# Changing an antibody Fv against a DUF1858 domain-containing protein

The target is a DUF1858 domain-containing protein from Bacillota.

Target sequence: MMKIIQLNNSLYDICQKHPEVISIMSELGFTHINKPGLLQTAGKVMTIEKGCKMRGIPFDMVAKTFEQHGFTLMED

Starting Fv, numbered sequentially along each chain: VH: EVQLQESGAELMKPGASVKISCKATGYTFTDYFMEWIKQRPGHSLEWIGEIAPEFGIKYYNEKVKGKVTFTADASSNTAYMQLSSLTSEDSAVYYCARGGFIFAYWGQGTTLTVSS VL: DIELTQSPATLSVTPGDSVSLSCRASQSASRFLHWYQQKSHESPRLLIKYISMSESGIPSRFSGSGSGTDFTLSINSVETEDFGVYFCQQSGKEPFTFGGGTKLDIK

The two are predicted to dock like this:
């Protein structure tokens, strides 16, 4: 059963609801996500989509990685 | 069209400081990391570090910690790299690149020569 | 640091030959392995990203493959405009690193 992540939610809110997303983002190369205070500051205005754009990661690669961990990314 | 325009060549003496600029056009400056890369003659490319202009987030290669400082000015779409305490080992071409994990667009390079 | 070792250092070929350039990582770079071309007195140009994805505008004769620690850039039917130096780059772990380069020369 796939868990739903709404892409319009902040990275902070997503990680609060699903703490395992922190390790998924780290797998996608966001290795600084655990830096103290970063998620509580930048993470509240960051989205998965914006972070991937800033890093140049193809979105379909991101979606596939989340699916492998039991998550479906949804736009709305 | 994305363009990164770097400041001109620099001839500097040991111990001085220099500030290299990189002006971005053709995209939203604050949407991407800016990368800095060093290339000494006859050597490969060396990643210096990066800055995210929107948040002021900076990551440096540990090899350059204390020598390099990144800044950015969103009002002028310009990133800056300052090198301090110059030595002959700092003589190189310095590139800015629009980044993240891939470096899709590069500046033309700034040649720095440190000579006594 | 992830060290990238490229081989050979120099490869001399005739236009029309097909070639493979090797990049070996000291530890897994995962999918974060990319290839660049640099011609004399020019900035690097991104060719292949994430092992095998072609950057927009890159000729189809360039392709990438590999996994884990062993990666290959293939150039099918080399053209005169392809001579220059090729670098691999990883962004799987900071610091991001480049290989030492393979120079592609005319024979």
């Amino acid at each position: 059963m796939m868990k739903i992540i709404q892409l319009n939610n902040s990275l902070y809110d997503i990680c609060q609801k699903h703490p395992e997303v922190i390790s998924i983002m780290s797998e996608l190369g966001f290795t600084h996500i655990n830096k103290p205070g970063l998620l509580q500051t930048a993470g509240k205005v960051m989205t998965i989509e914006k972070g991937c754009k800033m890093r140049g990661i193809p979105f379909d690669m991101v979606a596939k990685t989340f699916e492998q961990h039991g998550f479906t990314l949804m736009e709305d | 069209e994305v363009q990164l325009q770097e400041s001109g060549a620099e001839l500097m003496k040991p111990g001085a400081s220099v500030k290299i600029s990189c002006k971005a056009t053709g995209y939203t400056f604050t949407d991407y990391f800016m990368e800095w890369i060093k290339q000494r003659p006859g050597h490969s490319l060396e990643w210096i570090g990066e800055i995210a202009p929107e948040f002021g987030i900076k990551y440096y290669n540990e090899k350059v910690k204390g020598k390099v400082t990144f800044t950015a000015d969103a009002s002028s779409n310009t990133a800056y790299m300052q090198l301090s305490s110059l030595t002959s080992e700092d003589s190189a071409v310095y590139y800015c690149a629009r980044g993240g994990f891939i470096f899709a667009y590069w500046g033309q390079g700034t040649t720095l020569t440190v000579s006594s | 640091d992830i060290e990238l070792t490229q081989s050979p250092a120099t490869l001399s070929v005739t236009p029309g030959d097909s070639v493979s350039l090797s990049c070996r990582a000291s530890q897994s770079a995962s999918r974060f392995l990319h290839w660049y071309q640099q011609k004399s007195h020019e900035s690097p140009r991104l060719l292949i990203k994430y092992i095998s994805m072609s950057e927009s505008g890159i000729p189809s004769r360039f392709s990438g493959s590999g996994s884990g620690t062993d990666f290959t850039l293939s150039i099918n039917s080399v053209e005169t405009e392809d001579f220059g130096v090729y670098f691999c780059q990883q962004s799987g772990k900071e610091p991001f690193t480049f290989g030492g380069g393979t120079k592609l020369d005319i024979k």

All structures and binding changes described here are computed predictions, not experimental observations.

## Design 1: heavy A52Y and G99A, light Y50W

Heavy A52Y and G99A with light Y50W are expected to reduce affinity relative to the starting Fv, the first incumbent. Heavy Tyr52 reaches target Met54 better than alanine does, but heavy Phe55 loses that methionine, and heavy Ala99 remains marginal. Light Trp50 adds contact with target Ile57 but gives up tyrosine's hydrogen bond to the Gly56 backbone, while light Met53 leaves target Pro58. The larger side chains may be displacing useful neighbours.

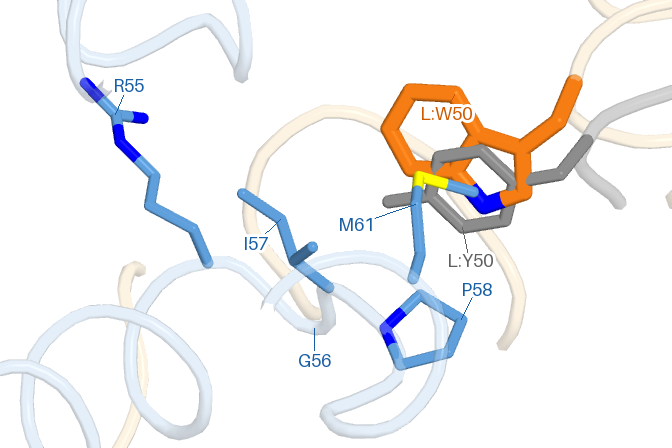
Light Y50W, with the old side chain gray, the new one orange, and target Gly56, Ile57, Pro58 and Met61 blue. Dashes in these pictures mark polar contacts in a single prediction; a bond that most other predictions lack is treated as absent in the text.

## Design 2: heavy Y59H

With heavy Y59H, in CDR-H2, predicted binding is essentially unchanged. Either ring rests against target His32, suggesting that this contact does not need tyrosine's hydroxyl. The incumbent stays.

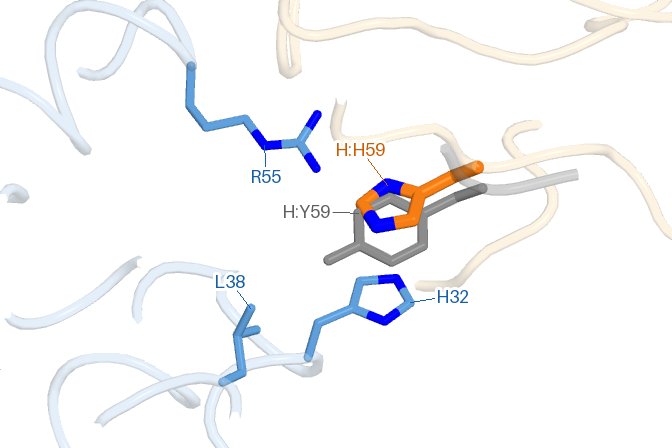
Heavy Y59H near target His32, Leu38 and Arg55.

## Design 3: heavy F101E, light M53F

Pairing heavy F101E with light M53F has a negative predicted effect. In CDR-H3, Phe101 lies against target Gly29, Arg55 and Ile57, and its backbone hydrogen-bonds to that of Arg55. Glutamate keeps the bond but loses Gly29, and its charge is probably costly beside the nonpolar Ile57. Light Phe53 also loses methionine's contact with target Pro58, so the cost cannot be assigned to either change.

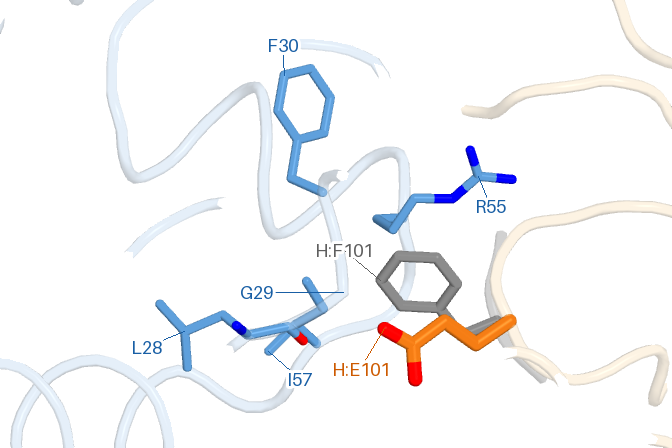
Heavy F101E among target Gly29, Arg55 and Ile57.

## Design 4: heavy F33W

Heavy F33W, in CDR-H1, is expected to enhance affinity. Tryptophan meets the same helical target residues as phenylalanine, Met54 and Arg55. Its broader ring plausibly covers more of them, and indole suits both methionine sulfur and arginine's flat cation. Nearby, heavy Tyr32 gains contact with target Met54, while heavy Asp31 fits less closely against Lys53. This design becomes the incumbent.

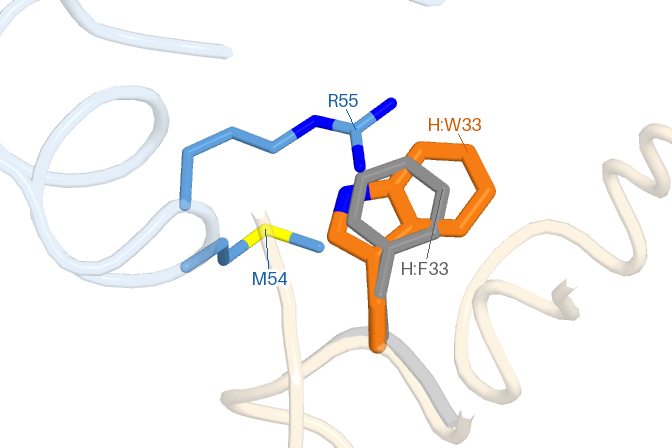
Heavy F33W beside target Met54 and Arg55.

## Design 5: heavy A52T, light R31F and F96S

Heavy A52T with light R31F and F96S leaves predicted binding about level. Light Arg31 forms a salt bridge with target Glu27 and a hydrogen bond with Thr65. Phenylalanine loses both, but keeps Met61 and adds Ile57, so nonpolar contact may offset the polar losses. Heavy position 52 still only grazes target Met54, and light Ser96 gives up a faint contact with Arg55. Nothing is carried forward.

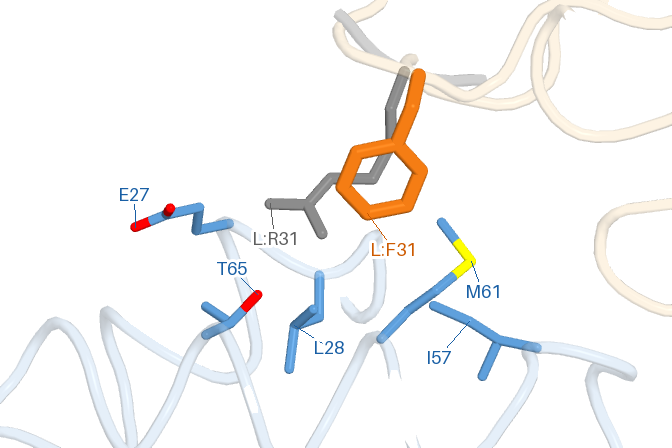
Light R31F near target Glu27, Ile57, Met61 and Thr65.

## Design 6: heavy F101D, light Y50L

Predicted binding is sharply reduced by heavy F101D with light Y50L. Heavy Asp101 gains a salt bridge to target Arg55 but loses Gly29. Light Leu50 keeps target Pro58 and Met61, yet loses Ile57 and the hydrogen bond to Gly56. The new charge pair apparently cannot repay the removal of aromatic rings from this largely nonpolar patch.

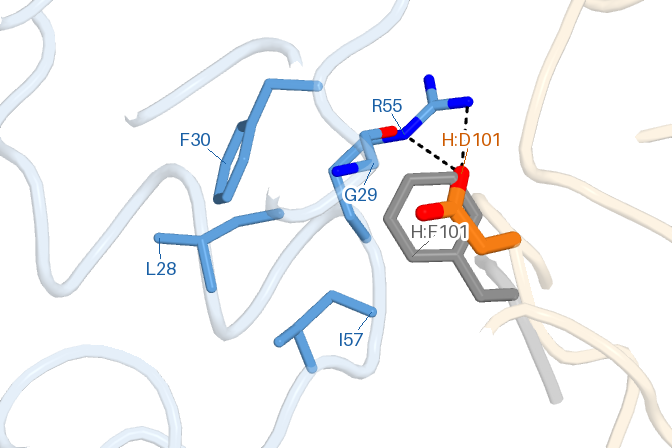
Heavy F101D among target Gly29, Arg55 and Ile57.

## Design 7: heavy W33Y

Heavy W33Y is expected to reduce affinity. Tyrosine still meets target Met54 and Arg55, but neighbouring heavy Tyr32 loses Met54. Since tryptophan outperforms both phenylalanine and tyrosine, ring area seems to matter here.

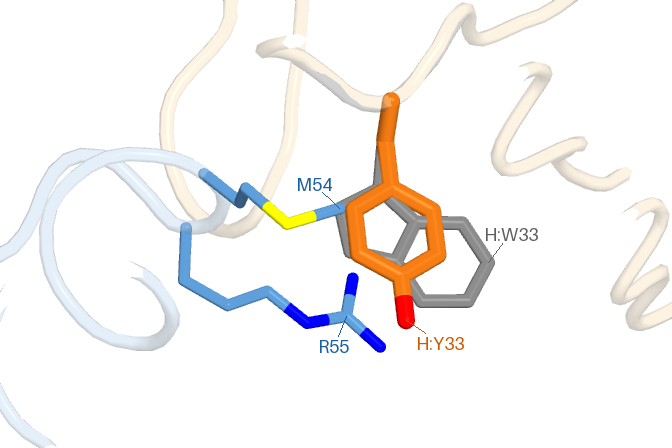
Heavy W33Y beside target Met54 and Arg55.

## Design 8: heavy W33Y, light E55M

When heavy W33Y is combined with light E55M, the predicted effect is negative. Light position 55 has no lasting contact with the target as either residue. Heavy Tyr32 again loses target Met54, so the smaller ring at heavy 33 is the likely cause.

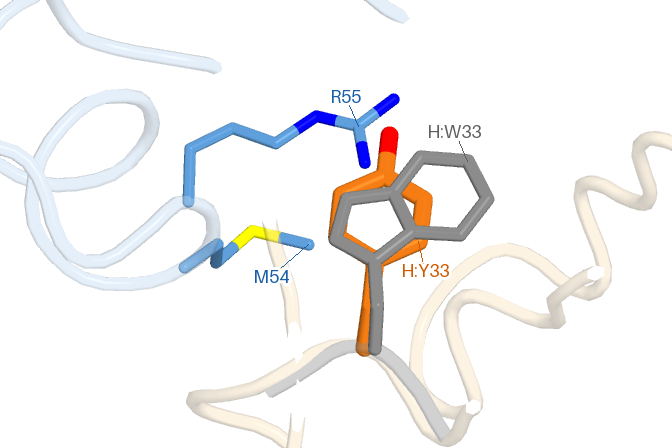
Heavy W33Y with target Met54 and Arg55.

## Design 9: heavy F101M and I102Y

Heavy F101M and I102Y together reduce predicted binding. Met101 retains phenylalanine's partners and backbone bond, and Tyr102 touches target Gly56 as isoleucine does. Only the hydrogen bond from light Arg31 to target Thr65 disappears, so the contacts explain little. A flexible methionine may fill the site less well than a rigid ring.

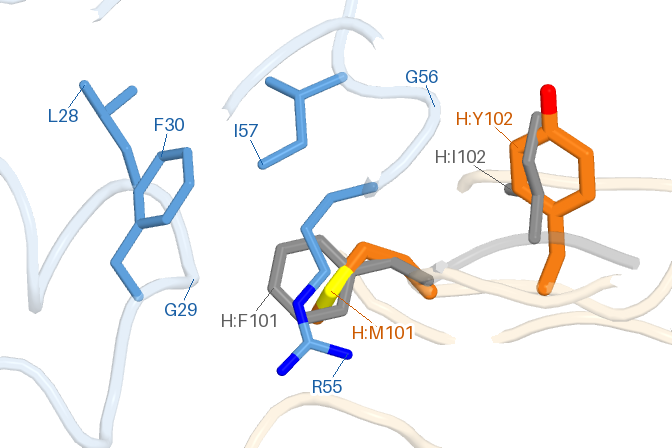
Heavy F101M and I102Y near target Gly29, Arg55, Gly56 and Ile57.

## Design 10: heavy A52N and F55L

With heavy A52N and F55L, both in CDR-H2, predicted binding is improved. Asn52 only brushes target Met54, as alanine does. Leu55 keeps phenylalanine's hydrophobic contact with target Met46 but lets go of Val45. These contacts do not account for the gain, and neither change is tested alone. Both enter the incumbent, joining heavy Trp33.

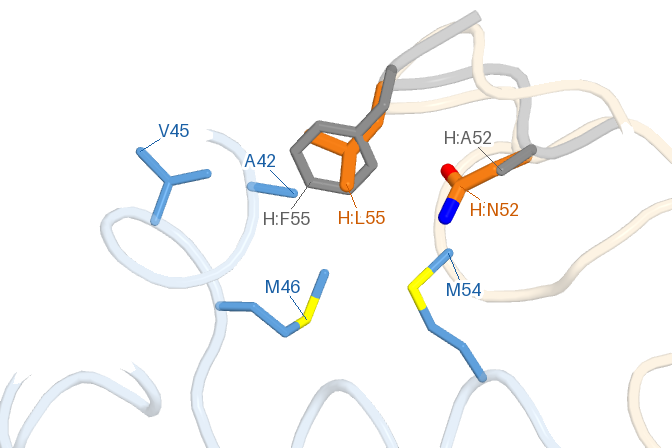
Heavy F55L and A52N near target Val45, Met46 and Met54.

## Design 11: heavy F101Y

Heavy F101Y is expected to reduce affinity greatly. Tyrosine preserves phenylalanine's contacts and even adds a hydrogen bond to the target Gly29 backbone, so the contacts alone give no warning. Perhaps the hydroxyl crowds the site, or costs more to strip of water than the bond returns. An added hydrogen bond need not be a net gain.

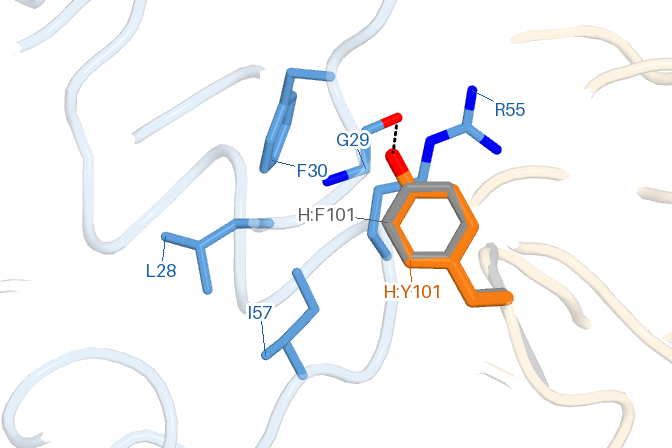
Heavy F101Y among target Leu28, Gly29, Phe30, Arg55 and Ile57.

## Design 12: heavy W33Y, light M53Q and K93L

Heavy W33Y with light M53Q and K93L has a strongly negative predicted effect. Besides the smaller heavy-chain ring, polar glutamine at light 53 only skims target Pro58, which methionine covers. Light position 93 stays clear of the target. Weakening nonpolar contact in both chains may explain the size of the drop, which comes despite a new salt bridge from light Glu94 to target Arg55.

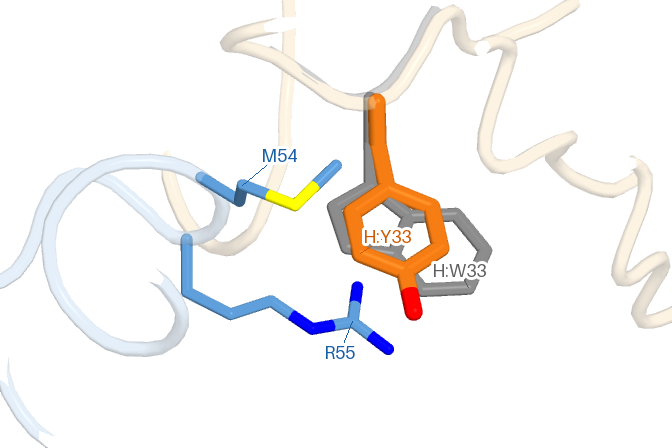
Heavy W33Y next to target Met54 and Arg55.

## Design 13: heavy Y59I and F101Y, light F32A

Predicted binding is reduced with heavy Y59I and F101Y plus light F32A. Light Ala32 loses the ring's contact with target Leu28 and hardly reaches Gly29. Heavy Tyr101 now meets target Phe30, Thr31 and His32, hydrogen-bonding to the latter pair, while heavy Ile59 keeps His32 and adds Lys35. The drop is milder than for heavy F101Y alone, possibly because the tyrosine has room to shift. However, light Tyr50 loses its bond to target Gly56.

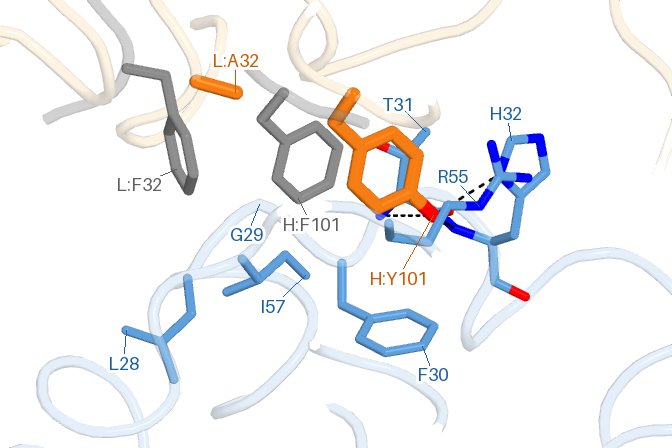
Heavy F101Y and light F32A around target Leu28, Gly29, Phe30, Thr31 and His32.

## Design 14: heavy K58T, light R31F

Heavy K58T and light R31F have a roughly neutral predicted effect. Heavy position 58 makes no sustained contact either way. Light Phe31 again trades target Glu27 and Thr65 for Ile57 while keeping Met61, which suggests that arginine's polar bonds are replaceable. The incumbent is retained.

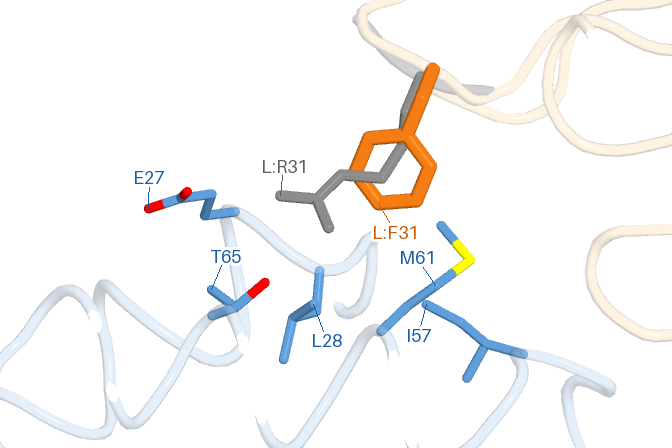
Light R31F beside target Glu27, Ile57, Met61 and Thr65.

## Design 15: heavy E54L, light G92L and E94D

The combination of heavy E54L with light G92L and E94D is expected to enhance affinity. Heavy Leu54 exchanges a salt bridge with target Lys50 for hydrophobic contact with Met54. In CDR-L3, Leu92 lightly touches target Glu27, Gly29 and Thr31, where glycine grazes only Thr31, and Asp94 preserves the hydrogen bond to His32.

Elsewhere, heavy Phe101 gains target Phe30 and light Phe32 gains Ile57 and Met61, while light Arg31 loses its polar bonds and heavy Tyr32 loosens from Met54. Broader nonpolar contact plausibly outweighs the losses, though no single change can be credited. All three join the incumbent.

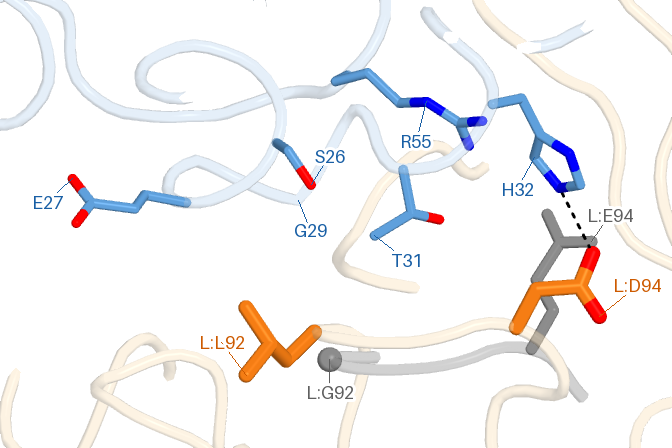
Light E94D and G92L near target Glu27, Gly29, Thr31 and His32.

## Design 16: heavy Y32P, light L92P and K93T

Heavy Y32P with light L92P and K93T reduces predicted binding substantially. The replaced side chains touch the target only lightly, and light Pro92 actually sits closer against target Gly29. Yet heavy Asp31 loses its salt bridge to target Lys50, heavy Phe101 loses Phe30, and light Phe32 loses Ile57. Proline restricts the backbone and lacks an amide hydrogen, so it may distort the loops that position these residues.

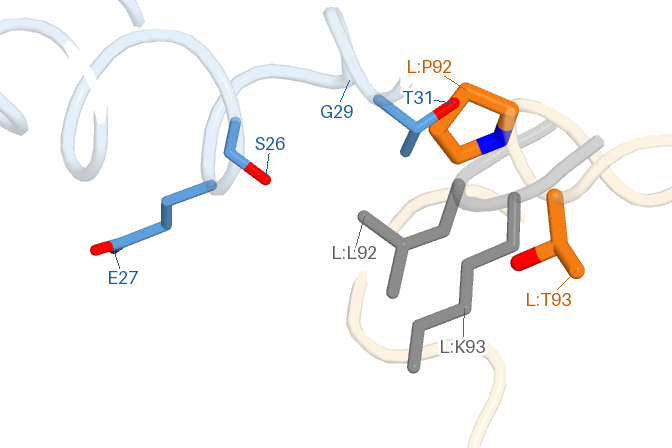
Light L92P and K93T near target Glu27, Gly29 and Thr31.

## The resulting Fv

Design 15 is the best overall, carrying heavy F33W, A52N, E54L and F55L with light G92L and E94D. Its modelled interface is confident, and its predicted binding is greatly improved over the start.

Final sequence: VH: EVQLQESGAELMKPGASVKISCKATGYTFTDYWMEWIKQRPGHSLEWIGEINPLLGIKYYNEKVKGKVTFTADASSNTAYMQLSSLTSEDSAVYYCARGGFIFAYWGQGTTLTVSS VL: DIELTQSPATLSVTPGDSVSLSCRASQSASRFLHWYQQKSHESPRLLIKYISMSESGIPSRFSGSGSGTDFTLSINSVETEDFGVYFCQQSLKDPFTFGGGTKLDIK

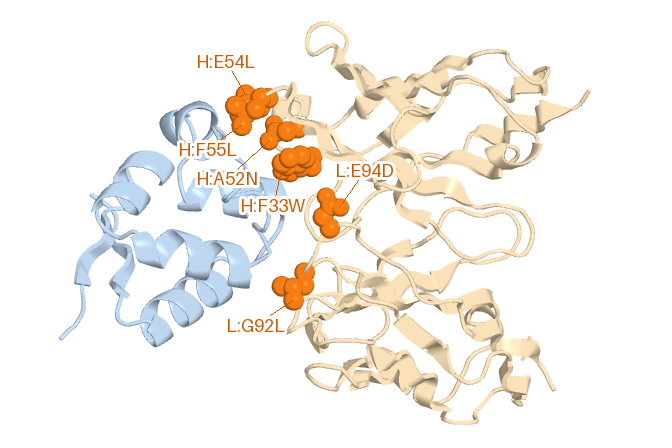
The final complex, with the target pale blue, the binder pale orange, and side chains that differ from the start as orange spheres.

## What this target wants

The predictions favor aromatic side chains at the centre of the interface. Heavy 33 does best as tryptophan, over target Met54 and Arg55, with heavy Glu50 supplying the arginine's countercharge. Heavy 101 does best as phenylalanine, against target Leu28, Gly29, Phe30, Arg55 and Ile57. Light Phe32, Tyr50 and Met53 cover the adjoining nonpolar surface, including target Ile57, Pro58 and Met61, and Tyr50 also bonds to the Gly56 backbone.

Around this centre, the favored combinations place leucines at heavy 54 and 55, against target Met54 and Met46. Heavy Asp31 pairs with target Lys50, and light Asp94 hydrogen-bonds to His32. Heavy 59 tolerates histidine, and light 31 appears to accept phenylalanine.

The predictions disfavor a smaller ring at heavy 33 and tyrosine at heavy 101. With less certainty, because the changes come in groups, they also argue against acids or methionine at heavy 101, replacing light Phe32, Tyr50 or Met53, and prolines at heavy 32 and light 92.